# Substitutions in a minibinder against a Methylobacterium YtkA-like protein

The target was a YtkA-like domain-containing protein from Methylobacterium.

Target sequence: MPKSAPPMPPELKDYAFELLDPGTKSGEATLKVRLLDKRVEKPVADALVYAHRLDMAPDGMPTMTGKLKPEASPGPGIYAFRANLAMEGRWRLSLAAKVPGETGTVQDQLVLKAVE

Starting minibinder: SKREVVEELERQLARRLGISVEEVKRVARRHGITFRDKISRIEKAAGFDLESLSPREVSLFFKLFLRQARRMLRRALREEAQ

All structures and binding changes described here were computed, not measured.

## L60M

Binder L60, in helix 4, lay against the target's loop residue M61. Substituting methionine was predicted to improve binding, and this mutant became the baseline. The new side chain kept the same partner, so the gain may reflect a flexible methionine fitting that surface more comfortably.

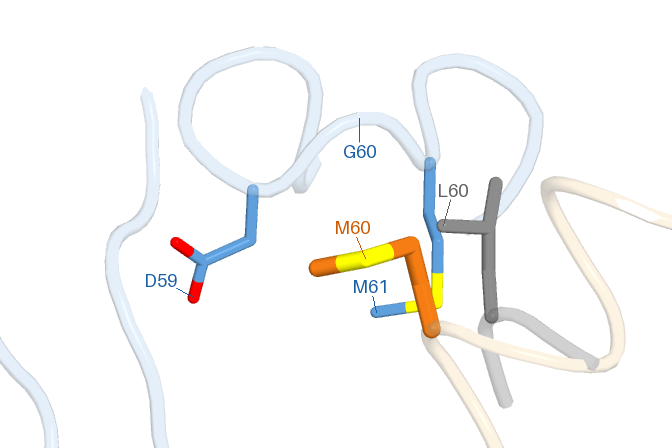
L60M near target D59, G60 and M61, with the old side chain in gray, the new one in orange and target residues in blue. Each close-up shows one of several predicted models, with close polar atoms joined by dashes; the text follows the consensus of the predictions, so the two can differ.

## R75H

Further along helix 4, binder R75 formed a salt bridge with target E116. With histidine there, predicted binding was essentially unchanged, and the baseline kept arginine. The shorter, mostly uncharged histidine made no lasting contact with the target, suggesting that this bridge contributed little.

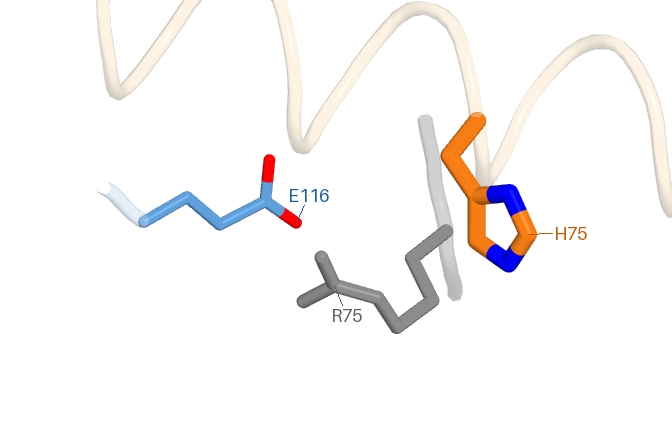
R75H near target E116.

## A46G

Binder A46, in helix 3, touched target M64 and hydrogen-bonded through its backbone to target T65. Glycine was predicted to strengthen binding and was carried forward. It only grazed target T65 and A86, but elsewhere binder L53 reached target T63, while binder E57 met target M61 and hydrogen-bonded to the T63 backbone. Removing the methyl group probably let the binder settle differently against this loop.

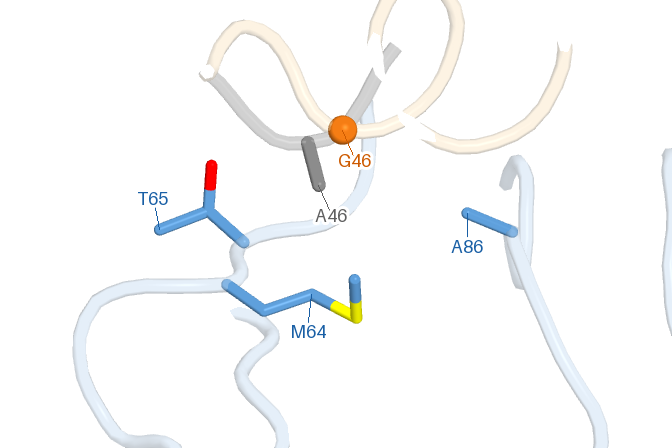
A46G beside target M64, T65 and A86.

## A45N

The neighboring binder residue, A45, rested on target A86. Asparagine was predicted to be deleterious and was not kept. It reached target N84 as well as A86, and binder G46 gained a backbone hydrogen bond to target T65, but the recently acquired contacts of binder L53 and E57 disappeared. In this background, the larger side chain may have shifted the binder off the loop.

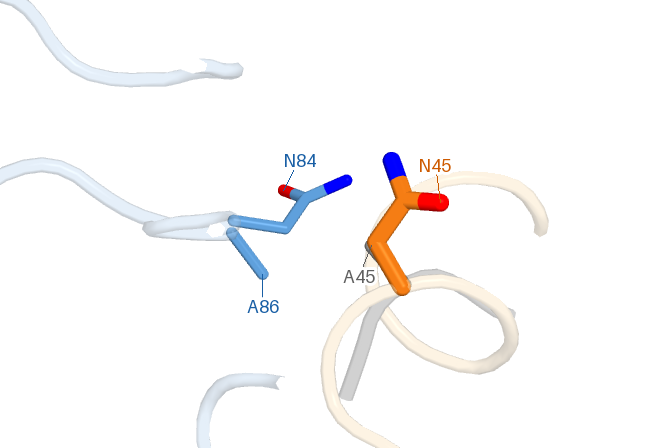
A45N beside target N84 and A86.

## M60I

Binder M60, which contacted target M61, was changed to isoleucine. Predicted binding was reduced, so methionine stayed. Isoleucine touched target G60 and M61, and binder F61 also picked up target M61, yet binder L53 and E57 again lost their hold on the loop. Since methionine outperformed both leucine and isoleucine, an unbranched chain seemed to suit this position.

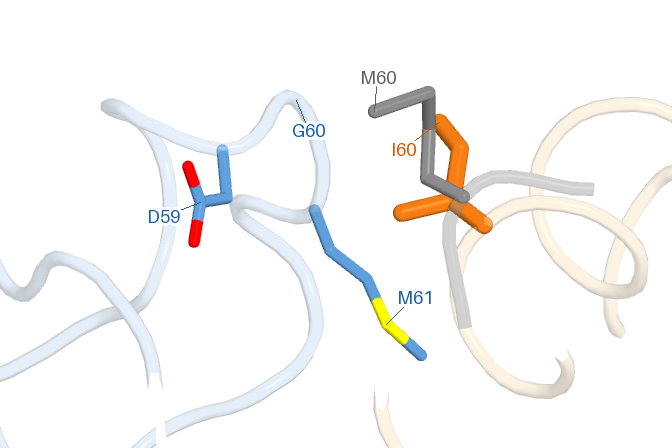
M60I near target D59, G60 and M61.

## V27I/S59T/R70E

Binder V27, in helix 2, and S59 and R70, in helix 4, had no persistent contact with the target. Together, the substitutions were predicted to be beneficial, and all entered the baseline. The new residues also stayed off the target. Elsewhere, the backbone of binder K44 hydrogen-bonded to target K67 and binder E57 packed against target T63, while binder F61 left target M64. The effect was presumably indirect and could not be assigned to any one substitution.

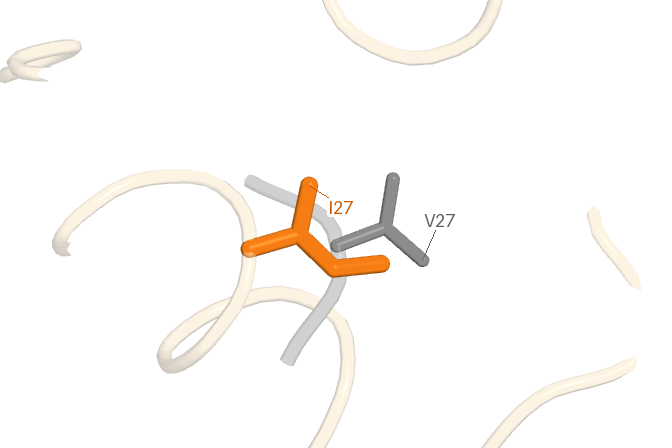
V27I, with no target residue close enough to be drawn.

## V5F/A45N/P55S

Binder A45 still sat on target A86, whereas binder V5 (helix 1) and P55 (helix 4) lay outside the interface. This mutant was predicted to weaken binding and was dropped. Its N45 touched target N84 instead of A86. Binder G46 and F61 gained contacts, but binder I42 lost target A86 and binder K44 lost its bond to target K67. Those losses may have mattered, although V5F or P55S could also have contributed.

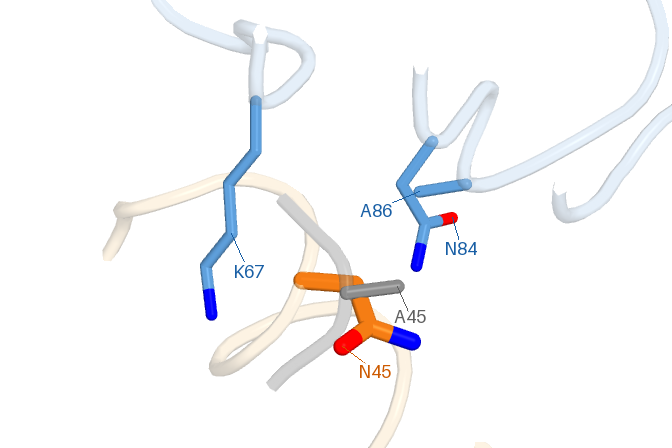
A45N from V5F/A45N/P55S, near target K67, N84 and A86.

## A28G/A45N/R56S

Here the substitution of binder A45, on target A86, was paired with changes at binder A28 (helix 2) and R56 (helix 4), neither a steady contact. The combination was predicted to be neutral, leaving the baseline as it was. Asparagine again traded target A86 for N84, and binder F61 regained target M64. Thus A45N appeared tolerable in some settings, though no mutant carrying it improved the prediction.

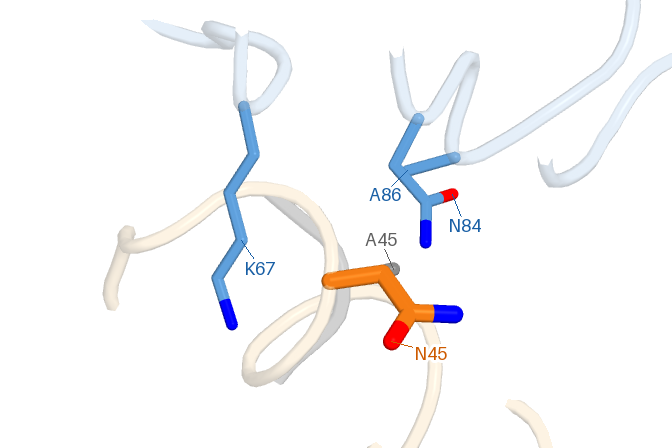
A45N from A28G/A45N/R56S, near target K67, N84 and A86.

## F48M

Binder F48, in the loop after helix 3, leaned on target M64. Predicted binding was improved by methionine, which was adopted. It kept that contact, and binder I42 and F61 now joined it on target M64, although the bond from binder K44 to target K67 was lost. Replacing a rigid ring with a slimmer chain likely let these hydrophobic residues gather around the target methionine.

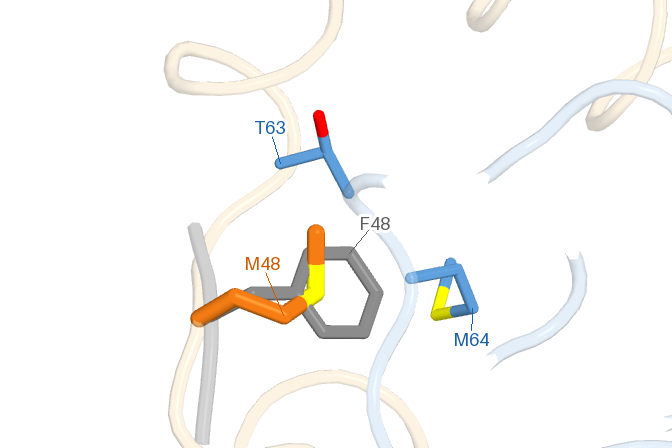
F48M beside target T63 and M64.

## R71W

From helix 4, binder R71 formed salt bridges with target E88 and E116. Tryptophan was predicted to impair binding, and arginine was retained. The indole found no stable partner on the target and had no positive charge to offer the glutamates. Charge pairing therefore seemed to matter more here than at binder position 75.

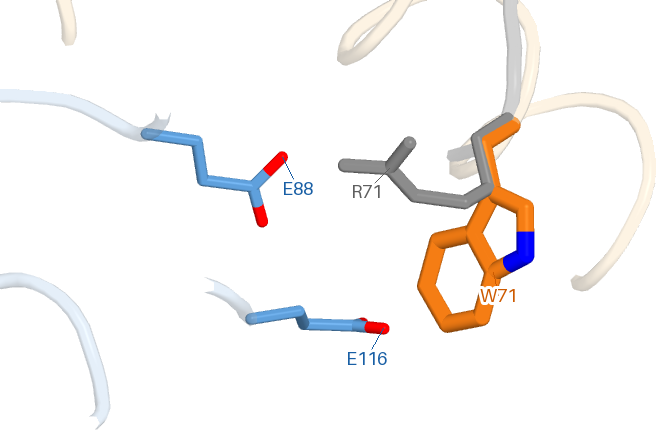
R71W near target E88 and E116.

## G46D

In the baseline, the backbone of binder G46 hydrogen-bonded to target T65. Aspartate was predicted to be strongly deleterious and was rejected. It did pack against T65 and hydrogen-bond to it, including to its backbone, but binder L53 lost target T63. Those bonds probably could not repay the cost of crowding a carboxylate into a tight space and stripping it of water.

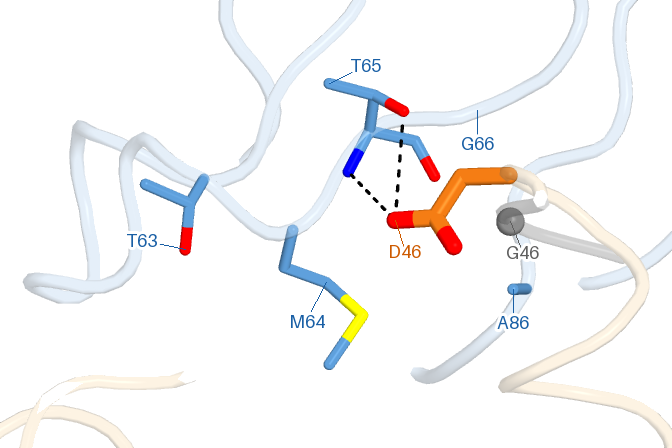
G46D among target T63, M64, T65, G66 and A86.

## G46E

Glutamate was next placed at binder G46, the backbone partner of target T65. Predicted binding was sharply reduced, and glycine remained. The longer side chain touched target K67 without forming a salt bridge, and the T65 bond vanished. Binder I42 also lost target M87, and binder L53 lost target T63, consistent with added bulk prying the surfaces apart.

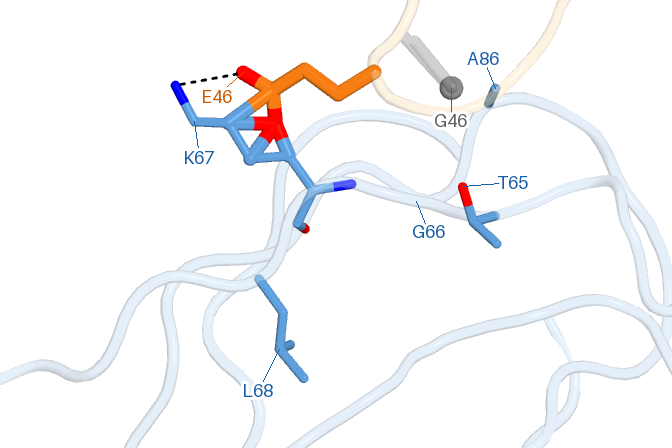
G46E near target T65, G66, K67, L68 and A86.

## G46F/L53V/R71K

This mutant altered binder G46, bonded to target T65; binder loop residue L53, resting on target T63; and binder R71, paired with target E88 and E116. It was predicted to weaken binding and was set aside. The phenylalanine spread across target M56, M64, T65, A86, M87 and W91, but without the T65 hydrogen bond. The valine moved to target M64, and the lysine bridged only to E88. Binder I42 lost target M64, and binder E57 lost target P62. The ring may have displaced useful packing, but its effect could not be separated from the other substitutions.

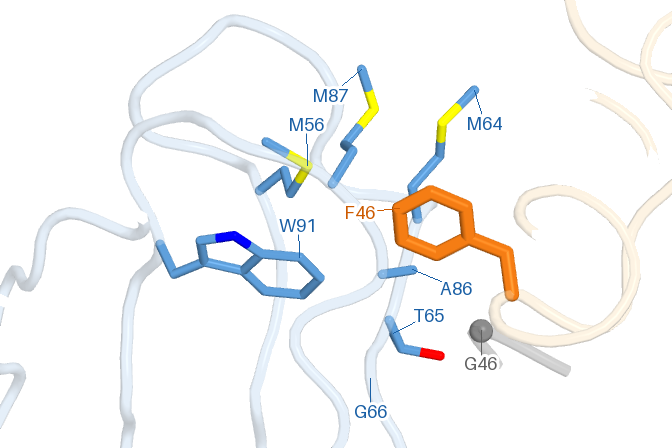
G46F among target M56, M64, T65, G66, A86, M87 and W91.

## A28G/R41Q/L53V

Binder L53 touched target T63, while binder A28 and R41, the latter in helix 3, made no sustained target contact. The trio was predicted to strengthen binding and became the baseline. Valine stayed on target T63, the other two residues remained outside the interface, and binder M48 extended to target M61. A smaller residue at 53 may have let the binder's loop sit more snugly, but L53V was never tested alone.

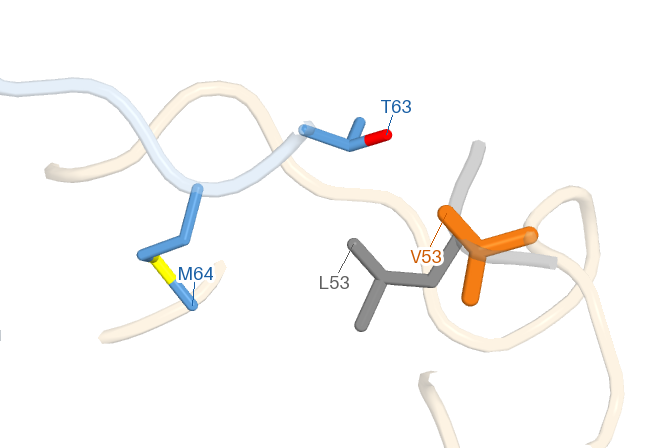
L53V beside target T63 and M64.

## F61E/L64M/R75D

In helix 4, binder F61 contacted target M61, M64 and M87, binder L64 contacted target D59 and M87, and binder R75 paired with target E116. Together, the substitutions were predicted to impair binding severely, and none was kept. The mutant could not be placed reliably on the target, so its contacts were unknown. Plausibly, F61E put a charge among the methionines and R75D set like charges face to face, but no single cause was isolated.

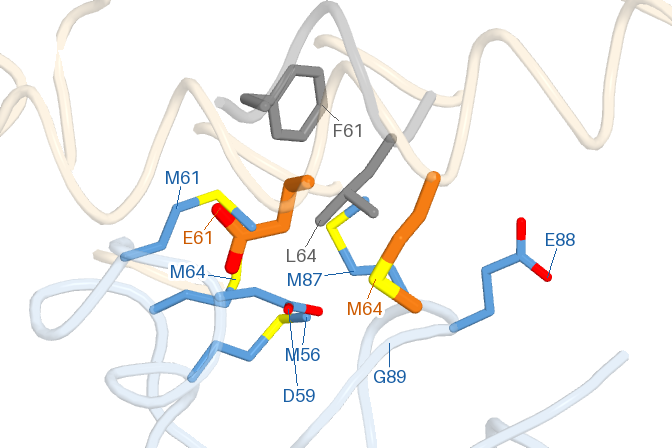
F61E and L64M laid onto the baseline's pose, near target M56, D59, M61, M64, M87, E88 and G89.

## G46R/E57D/F61Y

Binder G46 hydrogen-bonded to target T65, binder E57 lay along target M61 and P62 and hydrogen-bonded to T63, and binder F61 sat among the target methionines. Predicted binding was greatly reduced in this mutant, and the baseline stood. Its position on the target was too uncertain to read contacts from. Arginine may have crowded position 46, aspartate may have fallen short of target T63, and tyrosine may have buried a hydroxyl.

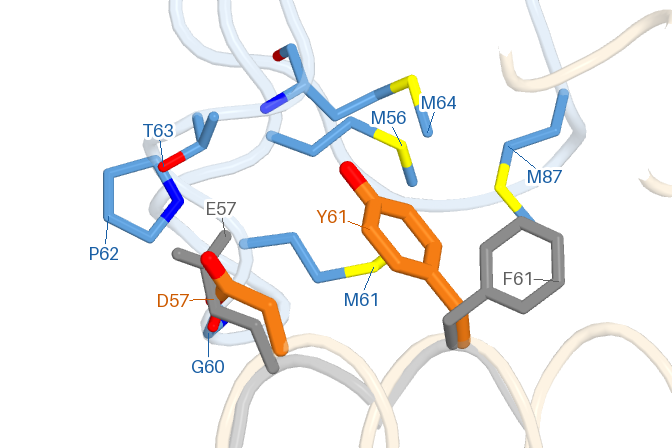
E57D and F61Y laid onto the baseline's pose, near target M56, G60, M61, P62, T63, M64 and M87.

## The combined design: V27I/A28G/R41Q/A46G/F48M/L53V/S59T/L60M/R70E

The best design was the baseline reached with A28G/R41Q/L53V. Its predicted binding was greatly improved over the start, and its interface was modelled with confidence.

Final minibinder: SKREVVEELERQLARRLGISVEEVKRIGRRHGITFRDKISQIEKAGGMDLESVSPREVTMFFKLFLRQAERMLRRALREEAQ

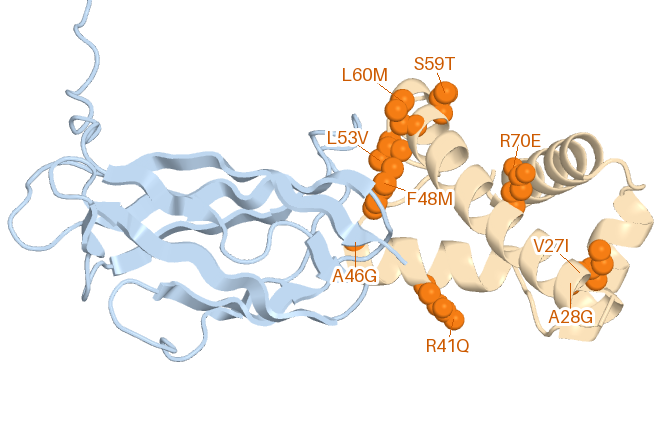
The final complex, with the target in pale blue, the binder in pale orange and side chains that differ from the start as orange spheres.

For this target, the predictions favored hydrophobic cover for its loop methionines M61, M64 and M87, supplied by binder I42, M48, M60, F61 and L64. Flexible methionine was preferred at binder positions 48 and 60. Position 46 did best as glycine, with its backbone bonded to target T65, and alanine sufficed at 45 against target A86. Binder V53 and E57 held target T63, by packing and hydrogen bonding respectively. Arginine was favored at binder 71, facing target E88 and E116, whereas the bridge from binder R75 appeared dispensable.

The predictions argued against any side chain at binder 46, especially an acidic one, against branching at 60, and against losing the positive charge at 71. Less certainly, since the evidence came from combined substitutions, they also disfavored polar replacements for binder F61.